Tuning a minibinder against a dynein light chain

The target was a dynein light chain from the Sarcocystidae, possibly a single domain of the full protein. The site ran along an exposed beta strand, which the 79-residue minibinder paired with a strand of its own, and extended onto nearby loops and helices.

Target sequence: MNAGDKCSPEEFTLWKGAKILWPVDMPDYIVDFIVVRCKQLVEEFNPDKNPLQIAETLKKELDEKWGVYWHVTVGNNFGSYVVHQKRRFIYFTIGHVSFLIYKAH

Starting binder: SMTFDERIAQELRKKLSAVKPDDKEGLQEFVALLYQEAGQNQKPKLRRLYKNPSKKDAKAMLESLFSEDAEVSQVPLPN

Predicted complex (target, then binder):
């Protein structure tokens, strides 16, 4: 019972090697696009050296596919408190790198 | 002009209006469409609705999923 257990704030869902923290407020088809694309981008741009290029590239692709005002943060040591559109928020890690991705005006 | 979500919501409203209230299979097919647009955090509610669907509850779920209300989320500090 991975995705249905909301009793633990540290619980995660594994998605193609990404650890996605519950709760996941994103449709599966968008989650899949994001995770696959982020895996490709971290290979291309090294997230320790070029996190901004990863964020910018992903943001532009998301705006094109699902409408404007996506926000992407890439890093490994941050907290956040955000207001976002329903069904358009995800936070996950690939290795040591964290991705905060949501849509908001 | 209509946003991506407004277009999806309008299409789903039209589809639900065509399903008769006593058509359990049609309502289940509709709930499956809602499932595709929901976040993973809404799936437990949708599974319950799929098992015992009603047109009233399907409509309420549709409008809840596509509400314009903003959400607040936090990213906890790493342990």
């Amino acid at each position: 019972m991975n995705a249905g257990d909301k009793c633990s704030p540290e619980e995660f869902t594994l998605w193609k090697g990404a650890k996605i923290l519950w709760p996941v407020d994103m449709p599966d088809y968008i989650v899949d696009f994001i995770v696959v694309r982020c895996k490709q981008l971290v290979e291309e741009f090294n997230p320790d050296k070029n996190p901004l290029q990863i964020a910018e590239t992903l943001k532009k692709e998301l705006d094109e596919k699902w409408g404007v005002y996506w926000h992407v943060t890439v890093g490994n040591n941050f907290g956040s408190y955000v207001v976002h559109q329903k069904r358009r928020f995800i936070y996950f890690t690939i290795g040591h790198v964290s991705f905060l991705i949501y849509k908001a005006h | 002009s209509m946003t991506f979500d407004e277009r999806i919501a309008q299409e789903l409203r039209k589809k639900l209006s065509a399903v008769k209230p006593d058509d359990k299979e049609g309502l289940q097919e509709f709930v499956a469409l809602l499932y595709q647009e929901a976040g993973q955090n809404q799936k437990p509610k949708l599974r319950r609705l799929y098992k015992n669907p009603s047109k009233k509850d399907a409509k309420a779920m549709l409008e809840s999923l596509f509400s314009e209300d903003a959400e607040v989320s936090q990213v906890p500090l790493p342990n």

All structures and outcomes here were computed, with nothing measured in a lab. Each variant carried one or more replacements in the binder and was compared with the reference, meaning the best design up to that point.

The first variant, N79Q, lengthened the binder's last residue, which had no stable contact with the target. Predicted binding was essentially unchanged. The glutamine found no partner either, and the starting design remained the reference.

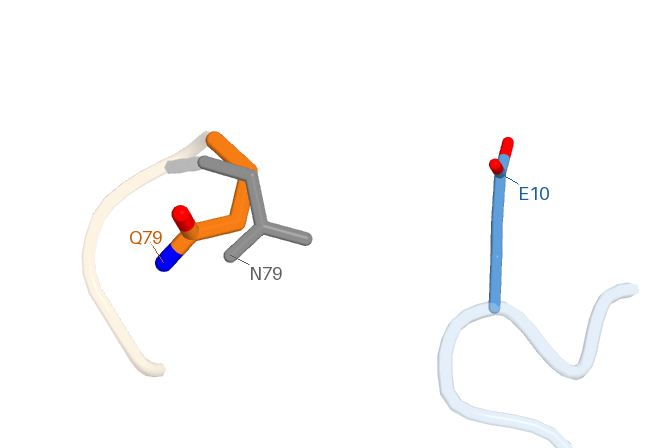
N79Q near target E10, with the old side chain in gray, the new one in orange and the target in blue. Each close-up shows one of several predicted models, with close polar atoms joined by dashes; the text counts only contacts that most of the models share.

E37Y replaced a glutamate in the second helix that lay against target Y29 and hydrogen-bonded to it, while holding target R87 through a salt bridge and a backbone hydrogen bond. The calculation strongly disfavored it. No reliable pose emerged, though a bulky neutral ring may be a poor substitute for an acid beside an arginine.

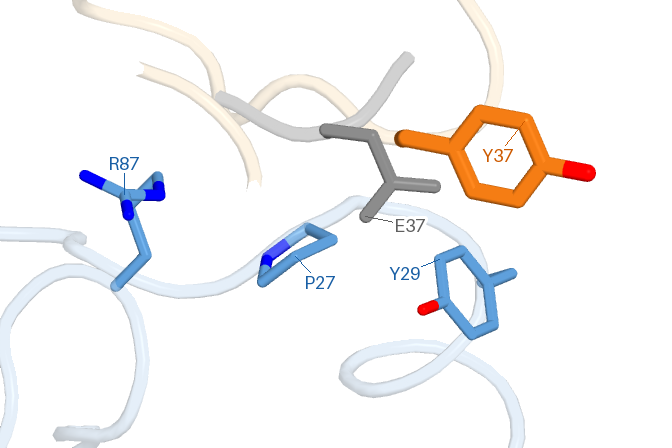
E37Y with target P27, Y29 and R87.

In the first helix, D5H replaced an aspartate that hydrogen-bonded to target Q85 and formed salt bridges with target R87 and R88. Predicted binding was weaker. The histidine only grazed R87, and contacts shifted elsewhere, with binder N41 letting go of its backbone bond to target V24. A mostly neutral histidine probably complemented this basic loop less well.

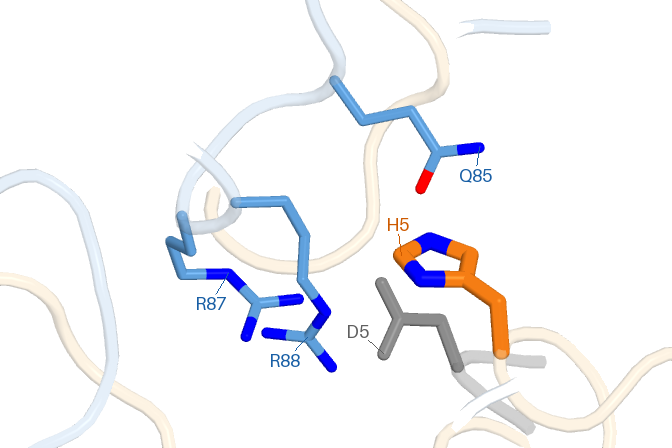
D5H with target Q85, R87 and R88.

G39I added a branched side chain to a loop glycine that lightly brushed target V24 through P27, as well as R87. This made predicted binding much weaker, and the binder could not be placed with confidence. The loop may need glycine's small size or its freedom to adopt unusual backbone angles.

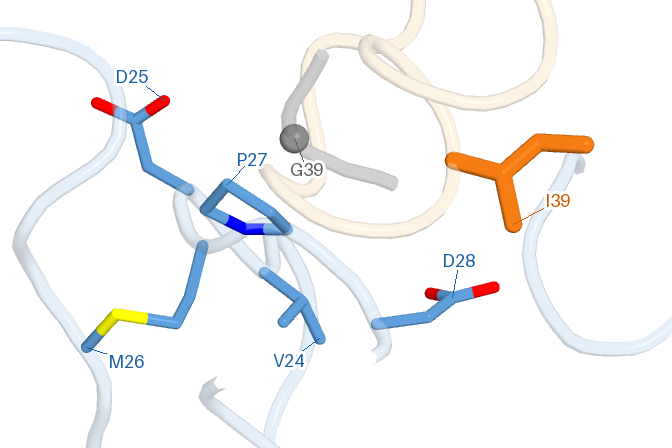
G39I laid onto the earlier design's pose, beside target V24 through D28.

E37L exchanged the glutamate contacting target Y29 and R87 for a hydrophobic residue of similar size. It was heavily disfavored by the calculation, leaving no trustworthy pose. Since leucine fared like tyrosine, the missing carboxylate seemed a likelier cause than bulk alone.

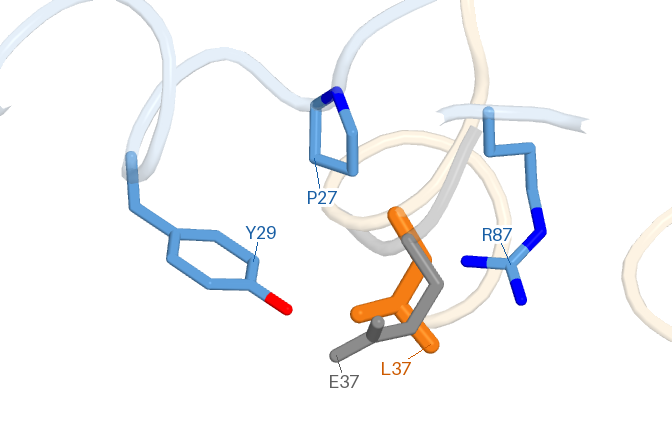
E37L laid onto the earlier design's pose, with target P27, Y29 and R87.

The next variant was E37L+N41Q+E71G+L77V. Besides the glutamate at target Y29 and R87, it altered binder N41 on target V24 and D25, E71 on target H84 and K86, and L77 on target F78. Predicted binding was far weaker, with no dependable structure. E37L had done similar damage alone, so little could be learned about its companions.

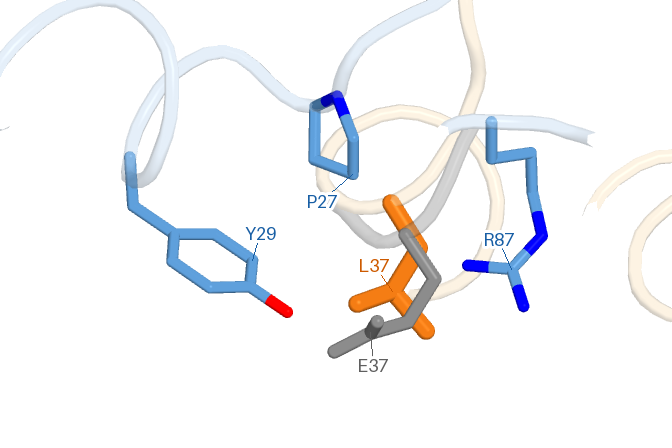
E37L from the combined variant, laid onto the earlier design's pose near target P27, Y29 and R87.

L65W enlarged a fourth-helix leucine that rested on target R87 and made a backbone hydrogen bond to it. The calculation showed no real preference, and the reference stayed. Tryptophan still lay against R87 without that bond, while binder D5 and E37 lost their salt bridges to it. New hydrogen bonds from binder A38 and Q40 to target D28 may have compensated.

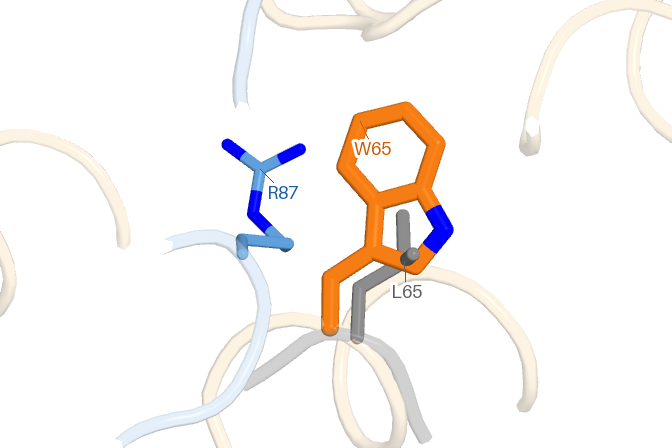
L65W beside target R87.

F4M+G39K+N41Y+L77E changed the phenylalanine on target W66, the glycine and asparagine near target V24 and D25, and the leucine on target F78. The set was strongly disfavored by the calculation and gave no reliable pose. Losing the glycine was a plausible cause, given G39I, but was not isolated here.

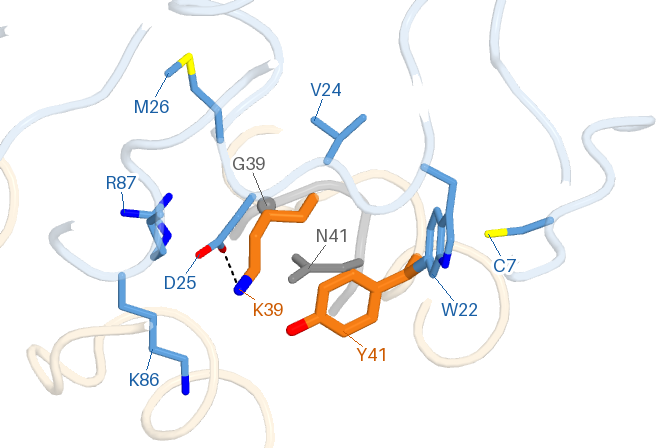
G39K+N41Y with target residues including W22, V24, D25 and R87.

D5T+Q40I+K43Y+V75M altered the aspartate at the target's basic loop, Q40 on target V24 and D28, K43 in its salt bridge with target D28, and V75 on target S80 and Y91. Much weaker predicted binding followed, and the pose was uncertain. Removing charge pairs at separate patches could explain this, although no single replacement could be blamed.

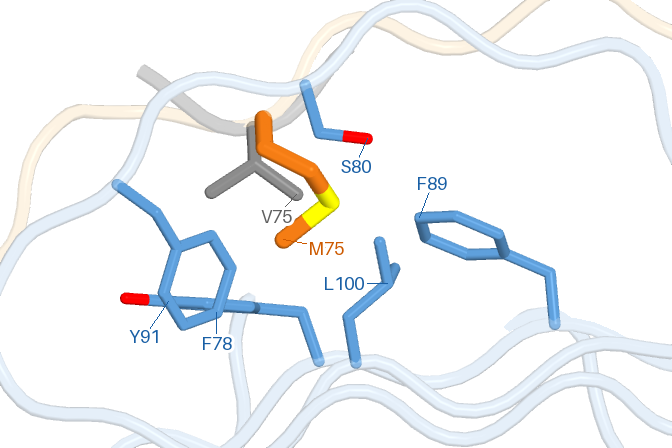
V75M with target F78, S80, F89, Y91 and L100.

In the binder's strand, E71V replaced a glutamate that paired backbones with target H84 and leaned on H84 and K86. Predicted binding was stronger, and this variant became the reference. Valine kept the same contacts, while binder D5 lost its hydrogen bond to target Q85, so contacts did not explain the gain. Valine's preference for beta structure may have steadied the strand.

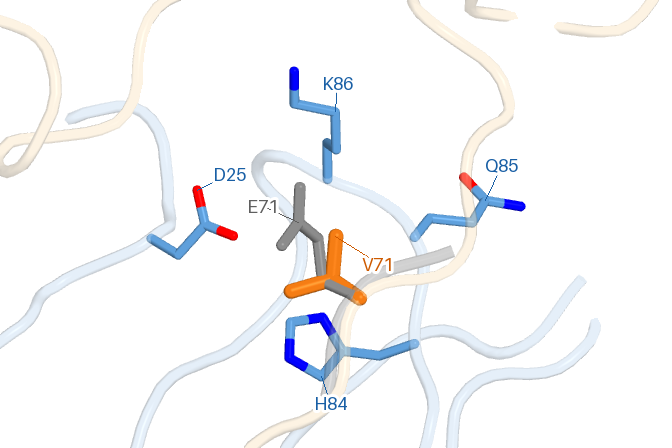
E71V with target D25, H84, Q85 and K86.

N79M placed a hydrophobic side chain at the binder's unengaged last position. Predicted binding stayed about level, so it was not kept. The methionine reached target E10, but a contact from the end of a tail apparently added little.

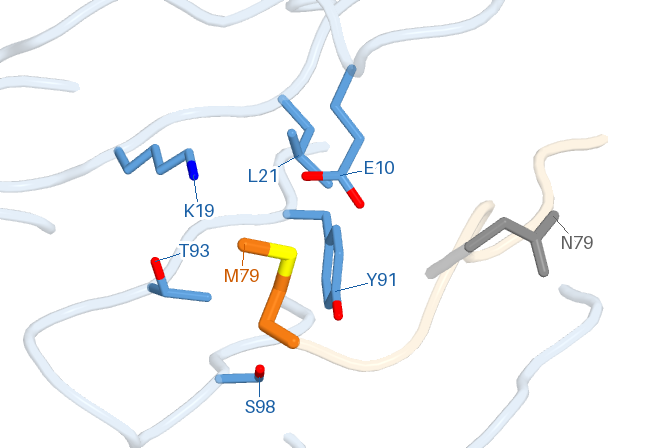
N79M near target E10, K19, L21 and Y91, with the old binder laid onto the new pose.

F4Y+A70L+V72P+L77F involved F4 on target W66, A70 just brushing target V83 and H84, V72 on target Y81, and L77, which by now had no lasting contact. The calculation favored the set, and all four replacements entered the reference. Binder Y4 and P72 kept their predecessors' partners, L70 settled against target V83, H84 and Q85, and F77 met target N77 and F78. Fuller packing at both ends of the strand may have helped, though the credit belonged to the group.

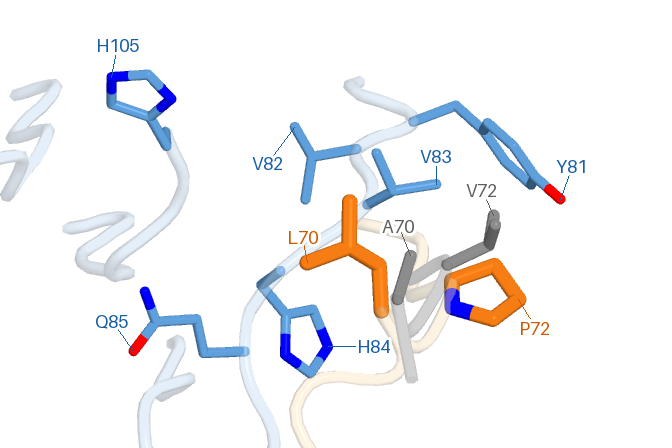
V72P+A70L with target Y81 through Q85 and H105.

E6Q neutralized a first-helix glutamate that had no persistent partner on the target. It made little difference to predicted binding and was left behind. The glutamine also stayed clear of the target, suggesting that this charge mattered less than its neighbor D5.

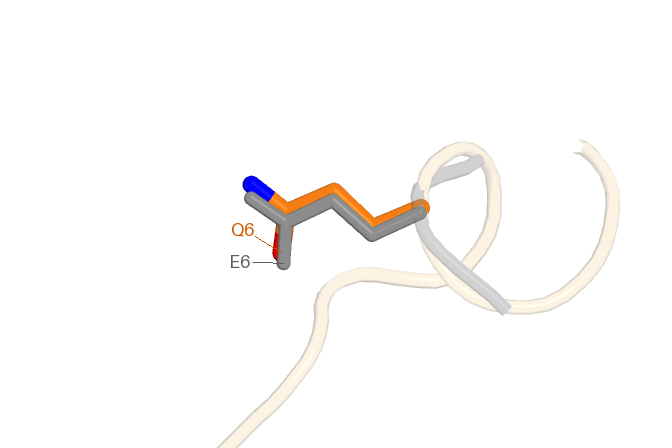
E6Q, with no target residue close enough to draw.

L65M put a flexible, unbranched side chain in place of the leucine on target R87. Stronger predicted binding made this the new reference. Methionine retained both the packing and the backbone hydrogen bond. Elsewhere, binder D5 traded its salt bridge with target R87 for one with K103, and binder Q40 and N41 gained contact with target P23 while giving up hydrogen bonds. Methionine may have allowed a better overall fit than leucine or tryptophan.

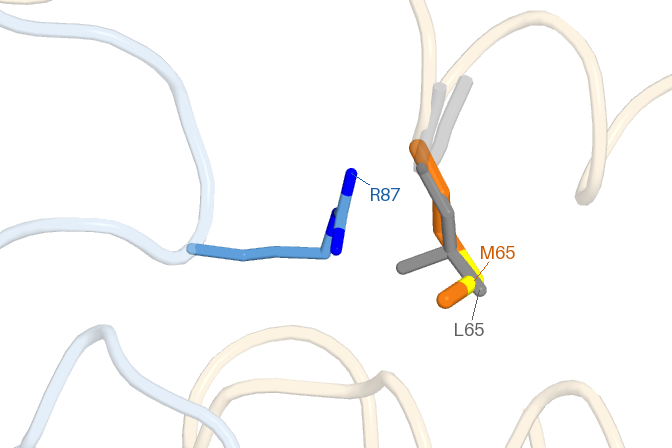
L65M beside target R87.

L70K introduced a charge where leucine touched target V83, H84 and Q85. The calculation rated the two designs about equally, and leucine stayed. Of those partners, lysine kept only V83, while binder V71 gained a backbone hydrogen bond to target H84. The leucine's broader packing therefore appeared dispensable.

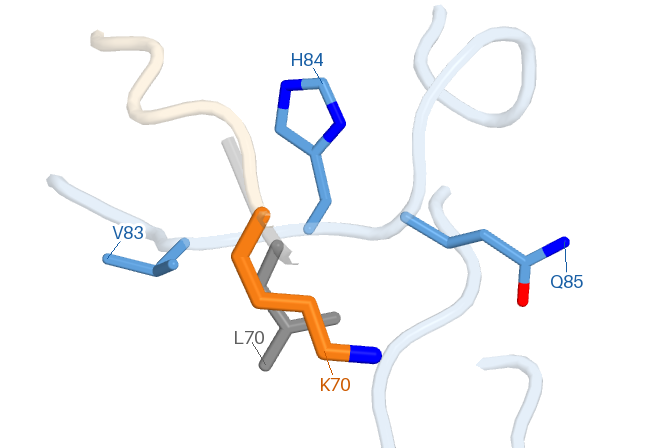
L70K with target V83, H84 and Q85.

F77L restored the original leucine where phenylalanine lay against target N77 and F78. Predicted binding barely moved, and the reference kept phenylalanine. Leucine made no stable contact, so the ring was unlikely to be the sole source of the earlier group's gain.

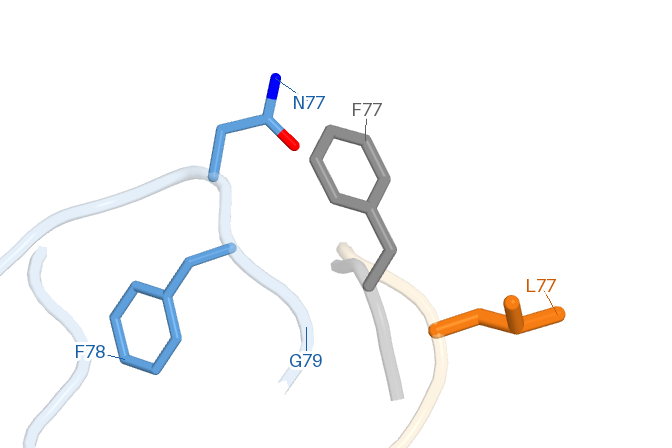
F77L with target N77, F78 and G79.

F66D swapped the fourth-helix phenylalanine resting on target R87 for an acid. The result was far weaker predicted binding. Despite its opposite charge, aspartate hardly reached R87, and binder Q40 lost its backbone pairing with target V24. Arginine can pack well against aromatic rings, and that broad surface probably mattered more here than a nearby charge.

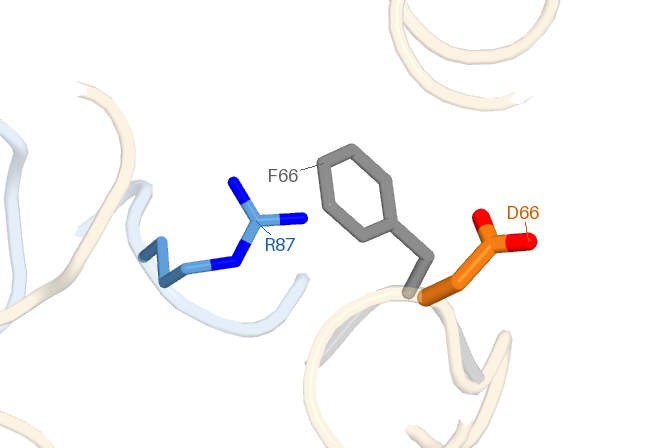
F66D beside target R87.

E37V shortened the glutamate that still contacted target Y29 and made a backbone hydrogen bond to target R87, now without a salt bridge. The calculation disfavored it by a wide margin. Valine preserved the backbone bond but lost both packing and hydrogen bonding with Y29. Together with the tyrosine and leucine results, this suggested a need for glutamate's particular reach and hydrogen-bond-accepting tip.

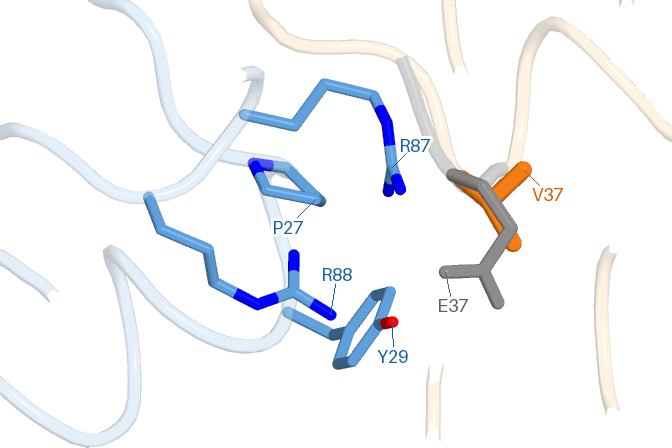
E37V with target P27, Y29, R87 and R88.

The best design overall carried F4Y+L65M+A70L+E71V+V72P+L77F. Its predicted binding was far stronger than that of the start, and its interface was modelled with confidence.

Final binder: SMTYDERIAQELRKKLSAVKPDDKEGLQEFVALLYQEAGQNQKPKLRRLYKNPSKKDAKAMLESMFSEDLVPSQVPFPN

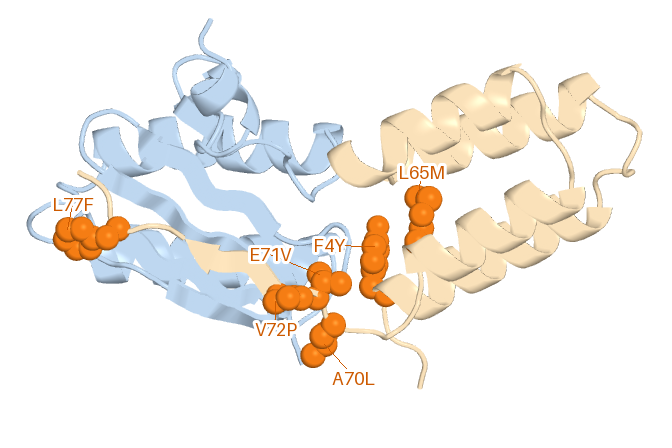
The final complex, with the target in pale blue, the binder in pale orange and side chains that differ from the start as orange spheres.

For this target, the predictions favored a binder strand whose positions 71, 73 and 75 paired with the backbone of target H84, V82 and S80. Valine was preferred to glutamate at 71, while binder S73 hydrogen-bonded to target H84 and V75 sat among target F78, Y91 and L100. Binder Y4, L70, P72 and F77 were favored as a group, although 70 and 77 each tolerated an alternative, and the replacements at 6 and 79 hardly mattered.

Around target R87 and Y29, the calculation favored glutamate at binder position 37, methionine at 65 and an aromatic ring at 66, with aspartate at 5 facing the target's basic residues and glycine in the loop at 39. It argued against hydrophobic or aromatic residues at 37, bulk at 39, removing the acid at 5, and trading the ring at 66 for a short acid simply because an arginine lay nearby.